Nanobody replacements against a Listeria transposase, trial by trial

The target is a transposase from Listeria (the sequence shown may be only one domain of it): MDIVTNKIVVEKYNFETILEENGQIENKIELEVHEVEPIGGNEELMAKGKFFKITIPFVLALEKFRVDGRISRIVQVKDYFGQFSELAIPDVEGLSNPLIDYIKRLTYDVTEIAFDEPGISLDFNANHKS

The parent at the outset is a nanobody (VHH): EVQLLESGGGLVQAGDSLRLSCAASGRTVVLLEIGWFRQAPGKEREFVAAIRFILGQTYYADSVKGRFTISRDNAKNTVYLQMNSLKPEDTAIYYCAANGYILLGDDFPPEQFQYWGQGTQVTVSS

Here is the predicted structure of the unmutated complex.
């Protein structure tokens, strides 16, 4: 499926050091999607496929810190006029993975600076509790 | 409206294999997490296996590790549970469940899942 993407926007990235363990925070990643139009309502571009804004809200509370935020991008799916939820899973993953990568990169850099040690590499593929 | 439909259940002998399928249809939400649960007569529903999309994570209950494999068919938006070396204690109704979000961690309580199928019976005779 042919996809045209715009730049990734970090709408919010909030970092907080955890000084004492509090409550239960569900570590959560979501995918929000809205159909959008290109700037200026260009009919020629809109005829080439639907535009979507995809947003990944996240909350990650780990041992020493919490991060939360929102990262988004606008994409055009060429020759596609259906709902985003009807796209095949690999296409959704291809659109979403770069946003996940930004969460990892931001967290690595911020924790490196905040703790004055090598940054923390988030590993969403690992089971941290045996 | 999201609808999950399980298929592939049946009656088999111990040591046999079965493959269950979970097909999602009528999706108004992008599903990010799909799992399998099972419920034997007189017991509570228990976690079997799960797959998290966009993160590529798979998880298995200890009782099925090495015997069961969860996978997906990218072309059909279908999730499979391949069950090998079946035992009589695997006899249960198997349910597919799904979320439009991912809760990180390795604990999959049934009450945290948004969508459920109707179940498919798997019976393993000795």
């Amino acid at each position: 499926m042919d996809i045209v993407t715009n730049k990734i926007v970090v709408e919010k990235y909030n970092f907080e050091t955890i000084l004492e363990e509090n409550g239960q925070i569900e570590n959560k990643i979501e995918l929000e999607v809205h159909e959008v139009e290109p700037i200026g309502g260009n009919e020629e571009l809109m005829a080439k496929g639907k535009f979507f804004k995809i947003t990944i809200p996240f909350v990650l509370a780990l041992e020493k810190f919490r991060v939360d935020g929102r990262i988004s991008r606008i994409v055009q799916v060429k020759d596609y006029f259906g709902q985003f939820s009807e796209l095949a899973i690999p296409d959704v993953e291809g659109l979403s993975n770069p946003l996940i990568d930004y969460i990892k990169r931001l967290t690595y850099d911020v924790t490196e600076i905040a703790f004055d040690e090598p940054g923390i590499s988030l590993d969403f593929n690992a089971n941290h509790k045996s | 409206e999201v609808q999950l439909l399980e298929s592939g259940g049946g009656l088999v002998q111990a040591g046999d294999s079965l493959r269950l399928s979970c097909a999602a249809s009528g999706r108004t939400v992008v599903l990010l997490e799909i799992g399998w649960f099972r419920q034997a007569p007189g017991k509570e529903r228990e976690f079997v296996a799960a797959i998290r999309f966009i993160l590529g994570q798979t998880y298995y209950a200890d009782s099925v590790k090495g015997r069961f494999t969860i996978s997906r068919d990218n072309a059909k938006n279908t999730v499979y549970l391949q069950m090998n070396s079946l035992k009589p204690e695997d006899t249960a109704i198997y349910y597919c469940a799904a979320n439009g979000y991912i809760l990180l961690g390795d604990d999959f309580p049934p009450e945290q899942f948004q969508y459920w199928g109707q179940g498919t019976q798997v019976t393993v005779s000795s």

The structures here are computer models, and every effect on binding was estimated in silico from a model's view of the interface, so nothing below was measured.

1. The first trial was L55T, in CDR2 (residues are numbered sequentially along each chain). In the parent, L55 sat in a greasy spot formed by the target's I29, I100 and F124. For the L55T variant, the interface with the target was predicted to bind worse, so the parent stayed as it was. The model could not place T55 with confidence, so its contacts are unknown. The likely reason is that threonine is smaller and more polar than leucine, and so a poorer match for three hydrophobic neighbours.

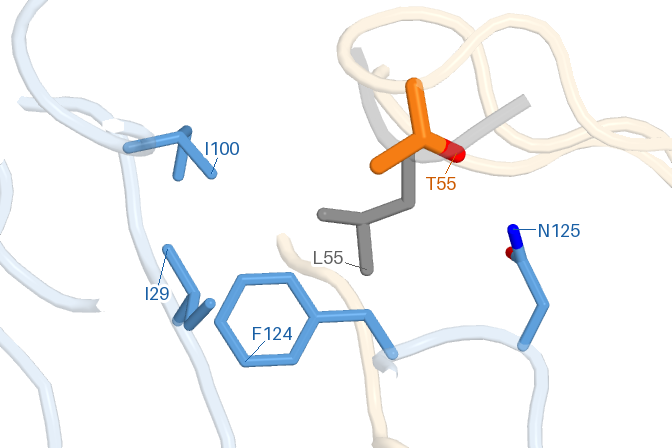
Close-up of L55T, with the old side chain in gray, the new one in orange and the target's I29, I100, F124 and N125 in blue. The close-ups each come from a single predicted structure, whose polar contacts are dashed; some don't hold up in repeat predictions, and the text doesn't count them.

2. Next came F53G, also in CDR2. The parent's F53 laid its ring against the target's I89, which lies on a helix. F53G was predicted to render the binder far less potent at binding the target, and the parent was kept. No reliable position came out for G53. Glycine has no side chain, so whatever the ring contributed against I89 was probably lost, and the loop may also have become more flexible.

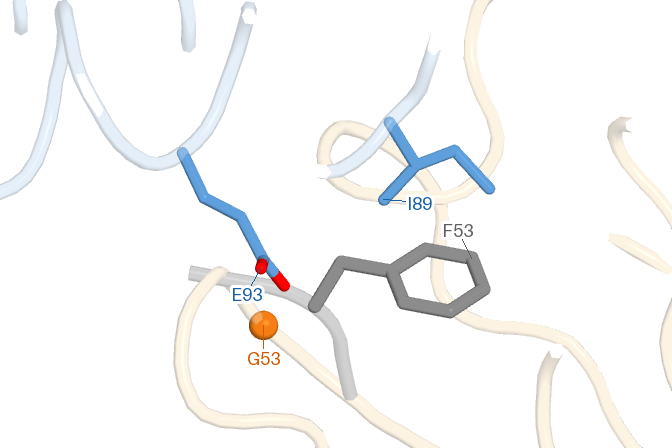
Close-up of F53G, laid onto the parent's pose, with the target's I89 and E93.

3. This trial joined two replacements, L32F in CDR1 and Y101R in CDR3. In the parent, L32 touched the target's E30 and L31, while Y101 lay over the target's K28. The computed verdict on L32F/Y101R was a probably much worse binder, and the parent was retained. Neither new side chain was modelled with confidence, and the pair was never separated, so the blame can't be assigned. One plausible contributor is charge, since R101 would bring a second positive group towards K28.

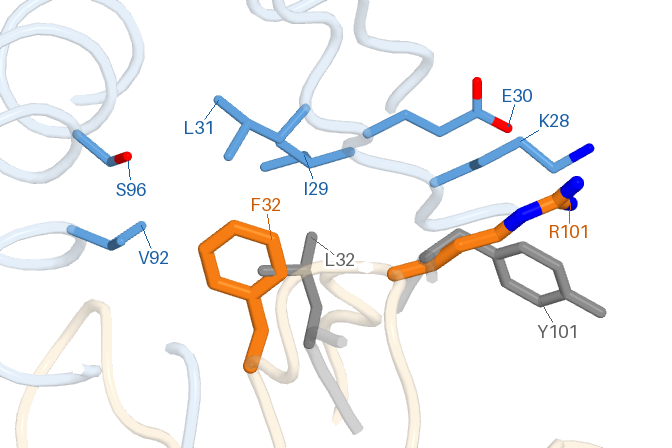
Close-up of L32F and Y101R, with the target's K28, I29, E30 and L31 among the residues drawn.

4. The fourth trial was another pair, I54P in CDR2 and L103Y in CDR3. I54 made a backbone H-bond to the target's E93, and its side chain rested against E93 and S96. L103 was in contact with the target's E26 and K28. For the I54P/L103Y variant, the interface with the target was predicted to bind far worse, and the parent was not changed. Both new residues lacked a trustworthy position. Proline stiffens the backbone, which could have disturbed the H-bond at position 54, but L103Y may share the fault.

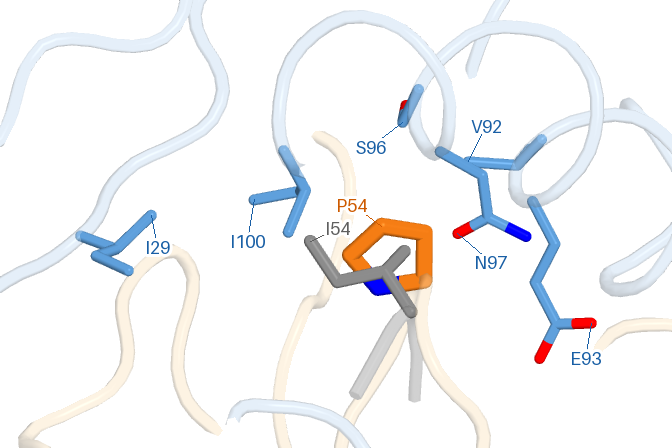
Close-up of I54P, with the target's E93, S96, N97 and I100 among the residues drawn.

5. Y101F went back to the CDR3 position from trial 3, this time alone. The parent's Y101 covered the target's K28 with its ring, and no H-bond from its hydroxyl was seen. Y101F was predicted to render the binder more potent at binding the target, so it was carried forward into a new parent. F101 still lay against K28, and elsewhere the side chain of the binder's R27 picked up an H-bond to the backbone of the target's E86. A likely reason is that phenylalanine keeps the aromatic face while dropping a polar group that had no visible partner.

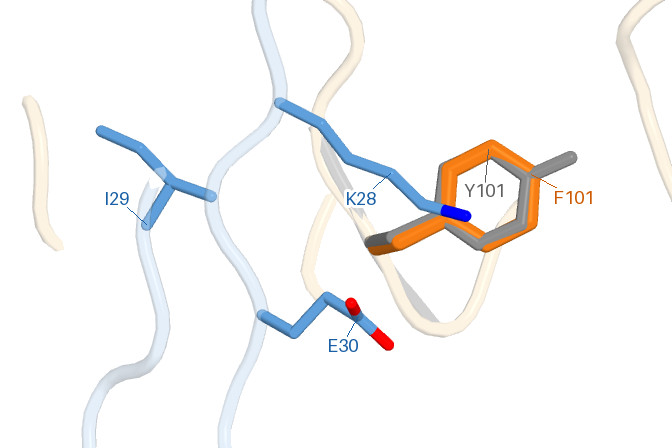
Close-up of Y101F, with the target's K28, I29 and E30.

6. I102M changed the next residue along CDR3. I102 joined the target's I29 through a backbone-to-backbone H-bond, a contact that doesn't use the side chain directly. The computed verdict on I102M was a probably worse binder, and the parent with F101 stayed. M102 had no dependable position, so the contacts leave the result unexplained. One possibility is that isoleucine, branched right beside the backbone, holds an extended strand better than the more flexible methionine.

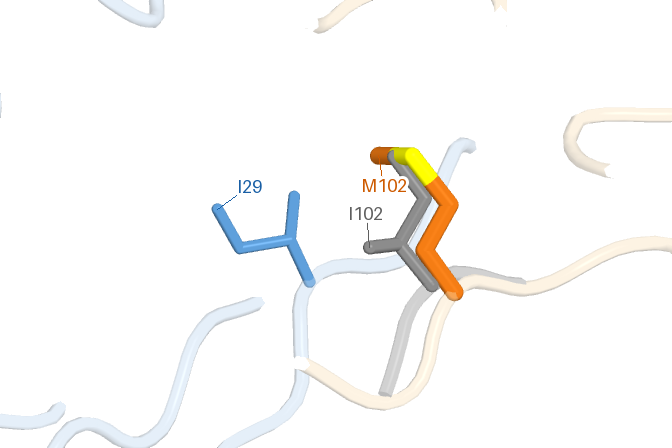
Close-up of I102M, with the target's I29.

7. The same position was tried again in I102L/L103A. As before, I102 supplied the backbone H-bond to the target's I29, and its neighbour L103 leaned on the target's E26 and K28. For the I102L/L103A variant, the interface with the target was predicted to bind worse, and the parent was left alone. Neither new residue was placed reliably. Alanine is much smaller than leucine and would probably cover less of E26 and K28, but I102L was changed alongside it, so the loss can't be pinned on either one.

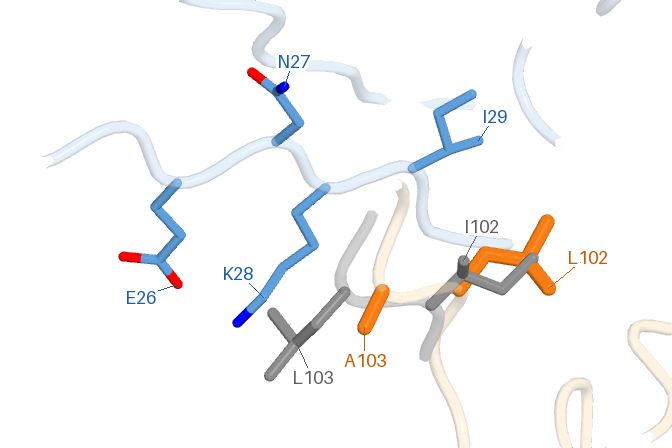
Close-up of I102L and L103A, with the target's E26, N27, K28 and I29.

8. F53H/I54L replaced two neighbours in CDR2. In the current parent, F53 touched the target's I89 and E93. I54 held its backbone H-bond to E93 and also met E93, S96 and I100 through its side chain. F53H/I54L was predicted to render the binder more potent at binding the target, and both replacements were carried forward. H53 still met I89, and L54 kept the H-bond and the contact with E93. Several contacts disappeared, though, including the R27 H-bond to E86 and the binder's Q57 against F124. The contact list therefore doesn't explain the gain, nor does it show which replacement earned it.

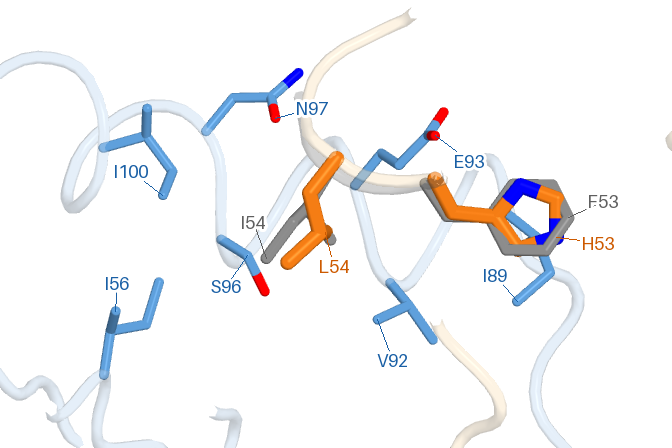
Close-up of F53H and I54L, with the target's I89, E93, S96 and I100 among the residues drawn.

9. D106T fell in the later part of CDR3. In this parent, D106 had no lasting contact with the target. The computed verdict on D106T was a probably neutral change, and the parent was kept. T106 only grazed the target's N127, while the side chain of the binder's N77 lost its H-bond to the backbone of I89. Swapping a charged residue for a small polar one probably mattered little because the position carried so little of the interface.

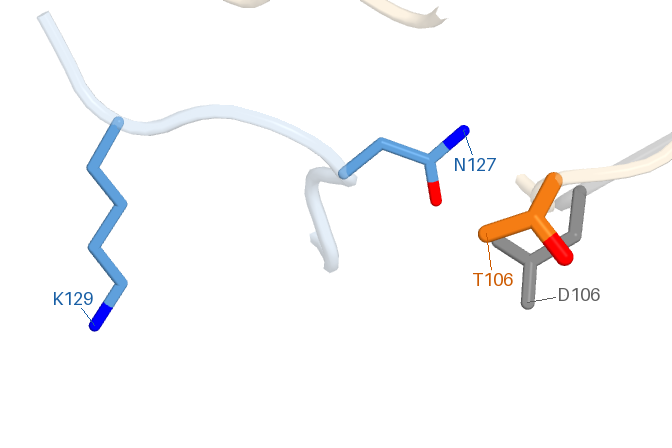
Close-up of D106T, with the target's N127 and K129.

10. V30L in CDR1 was paired with T58Y in CDR2. V30 nestled among the target's L31, F84 and S85, and T58 made only slight contact with N127. For the V30L/T58Y variant, the interface with the target was predicted to bind worse, so the parent was not replaced. L30 shifted to S85, I89 and V92, giving up L31 and F84, and Y58 found no stable partner. The N77 H-bond to I89 was missing too. The longer leucine probably didn't fit the pocket that valine had filled, though T58Y may also have played a part.

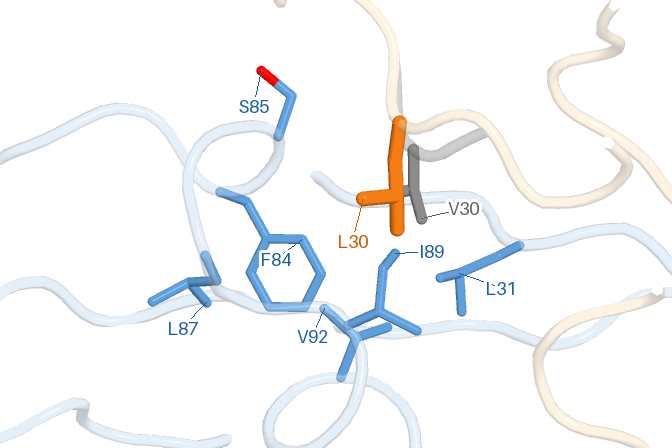
Close-up of V30L, with the target's L31, F84, S85, I89 and V92 among the residues drawn.

11. G105T was a CDR3 replacement at a residue with no stable target contact in the parent. G105T was predicted to render the binder more potent at binding the target, and it was carried forward. T105 itself made only a faint contact with the target's A126, while the binder's Q57 gained an H-bond to N125. Since the direct contact is so small, the benefit may come from a steadier loop, glycine being the most flexible residue. That is an inference and the model doesn't show it.

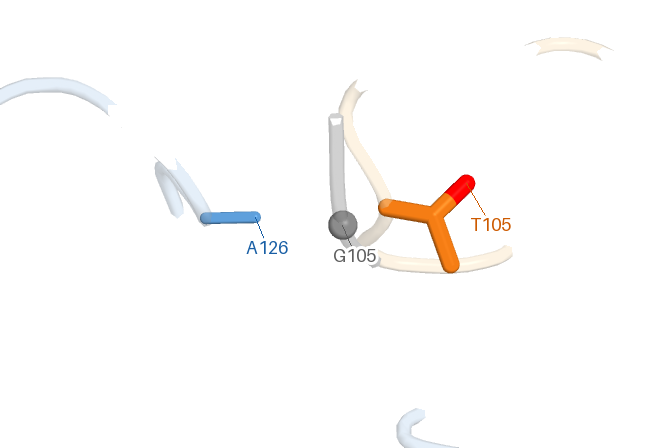
Close-up of G105T, with the target's A126.

12. D107N removed a negative charge two residues further along CDR3. D107 had no stable contact with the target in the parent. The computed verdict on D107N was a probably neutral change, and the parent, now including T105, stayed in place. N107 also stood clear of the target. Asparagine is close to aspartate in size, and with no partner nearby the lost charge probably had little to act on.

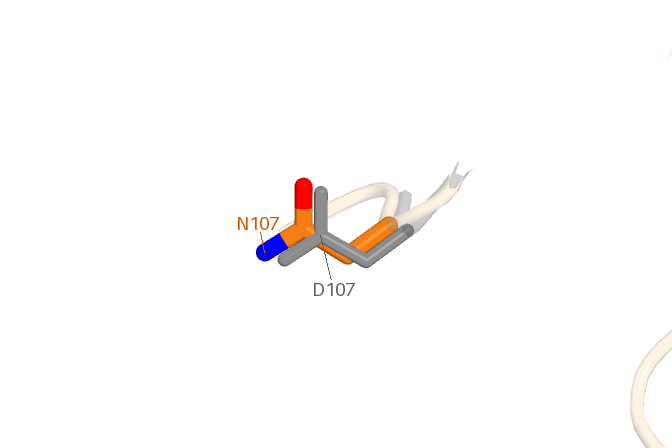
Close-up of D107N, where no target residue is near enough to be drawn.

13. I34V trimmed a hydrophobic residue of CDR1 that didn't touch the target. For the I34V variant, the interface with the target was predicted to bind no differently, and the parent was kept. V34 made no target contact either. Nearby, the binder's R27 moved against the target's E86 and V30 reached V92, but these extra contacts brought no predicted gain. Valine and isoleucine are so alike that a small effect is unsurprising.

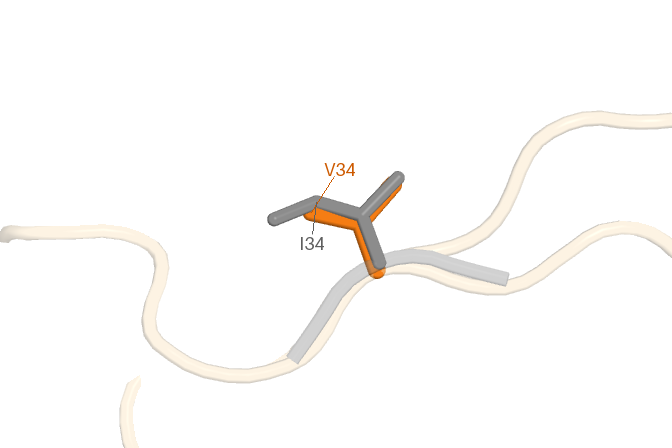
Close-up of I34V, where no target residue is near enough to be drawn.

14. P109K put a long, positively charged side chain near the end of CDR3, where P109 had no stable contact with the target. P109K was predicted to render the binder neither more nor less potent at binding the target, so the parent carried on unchanged. K109 found no partner on the target. A charge probably adds little when nothing on the other side is close enough to answer it.

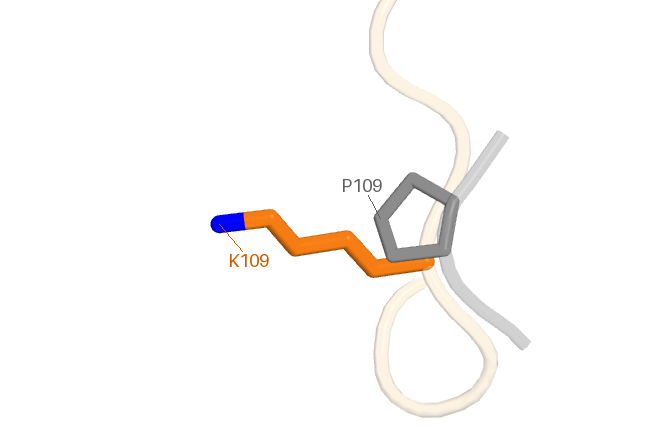
Close-up of P109K, where no target residue is near enough to be drawn.

15. G100S changed the residue just before F101 in CDR3. G100 was not in stable contact with the target. The computed verdict on G100S was a probably neutral change, and the parent was retained. S100 made no target contact, and serine is small enough that it probably left the neighbouring F101 undisturbed.

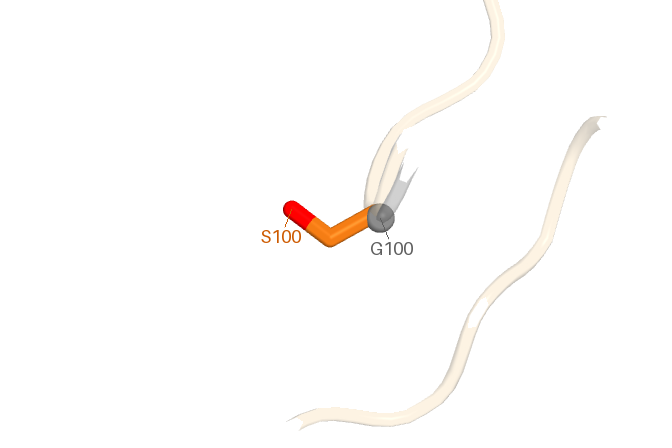
Close-up of G100S, where no target residue is near enough to be drawn.

16. H53W returned to the CDR2 position changed in trials 2 and 8. In the parent, H53 rested on the target's I89. For the H53W variant, the interface with the target was predicted to bind far worse, and H53 stayed. W53 still touched I89, but the binder's L54 lost both its backbone H-bond to E93 and its side-chain contact there, and N77 lost its H-bond to I89. Tryptophan is much bulkier than histidine, and it probably pushed its surroundings out of place.

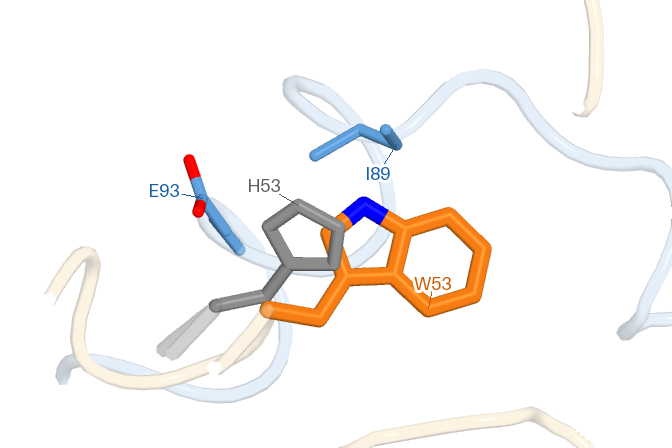
Close-up of H53W, with the target's I89 and E93.

17. F101E put a negative charge where the parent's F101 covered the target's K28. F101E was predicted to render the binder far less potent at binding the target, and the parent kept F101. E101 did form a salt bridge with K28, so opposite charges alone were not enough. It also came close to the target's E30, and repulsion between the two negative groups, along with the lost aromatic ring, probably outweighed the new bond.

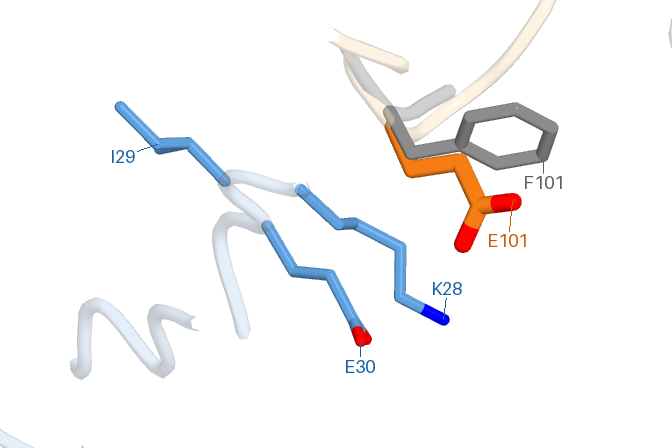
Close-up of F101E, with the target's K28, I29 and E30.

18. L54Y in CDR2 was joined with L104H in CDR3. L54 had its backbone H-bond to the target's E93 and a side-chain contact with the same residue. L104 shared a backbone-to-backbone H-bond with N27 and sat against N27, I29 and F124. The computed verdict on L54Y/L104H was a probably much worse binder, and the parent was kept. Neither new residue had a confident position. Histidine is more polar than leucine and probably suits I29 and F124 less well, but the bulk of L54Y could be equally to blame.

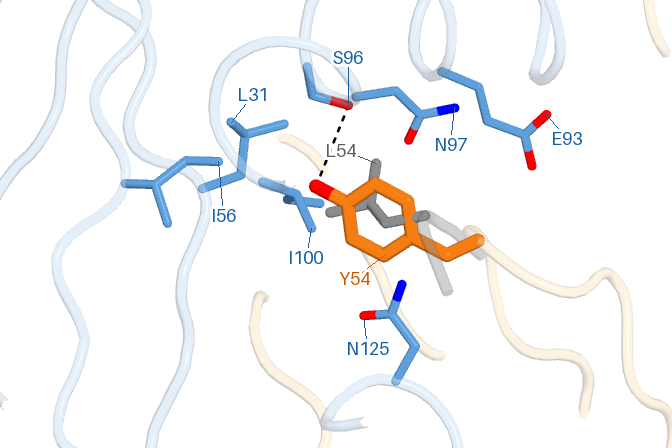
Close-up of L54Y, with the target's E93, S96, N97 and I100 among the residues drawn.

The best design overall is therefore the parent left standing after trial 18, which carries Y101F, F53H/I54L and G105T. It is predicted to bind far better than the starting nanobody, though its modelled interface is only moderately confident: EVQLLESGGGLVQAGDSLRLSCAASGRTVVLLEIGWFRQAPGKEREFVAAIRHLLGQTYYADSVKGRFTISRDNAKNTVYLQMNSLKPEDTAIYYCAANGFILLTDDFPPEQFQYWGQGTQVTVSS

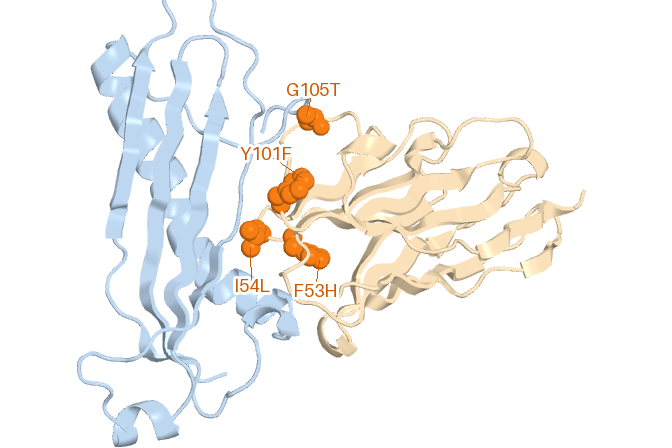
The whole final complex, with the target in pale blue, the binder in pale orange and the side chains that differ from the start as orange spheres.

What does this target want from a binder? The predictions favor a mostly hydrophobic CDR3 strand laid along the target's 26 to 31 loop. At position 101 they favor an uncharged aromatic over K28. Phenylalanine did better than tyrosine, glutamate did far worse despite its salt bridge, and arginine fared badly in a pair. Isoleucine is the safest choice at 102, since methionine lost alone and leucine lost in company. Leucine at 103 and 104 looks worth keeping, but both were tested only in pairs.

On the helix side, position 53 favors a ring of moderate size against I89. Glycine and tryptophan were both predicted to be far worse, and histidine came out ahead together with I54L. Position 54 seems to want an aliphatic side chain and an intact backbone H-bond to E93, as proline and tyrosine both appeared in failing pairs. Leucine at 55 suits the greasy patch around I29 and F124 better than threonine. Valine at 30 looks preferable to leucine, with the doubt that T58Y came along with it.

Threonine at 105 helped, while single changes at 34, 100, 106, 107 and 109 made no predicted difference, so those positions offer some freedom. R27, Q57, Y59, R72, N74 and N77 also touch the target in the final model, R72 through a salt bridge with E93, but none of them was replaced, so their worth is untested. The predictions advise against charge at 101, against excess bulk or a missing side chain at 53, and against counting contacts as proof: some replacements gained them without improving, and one pair lost several and still came out ahead.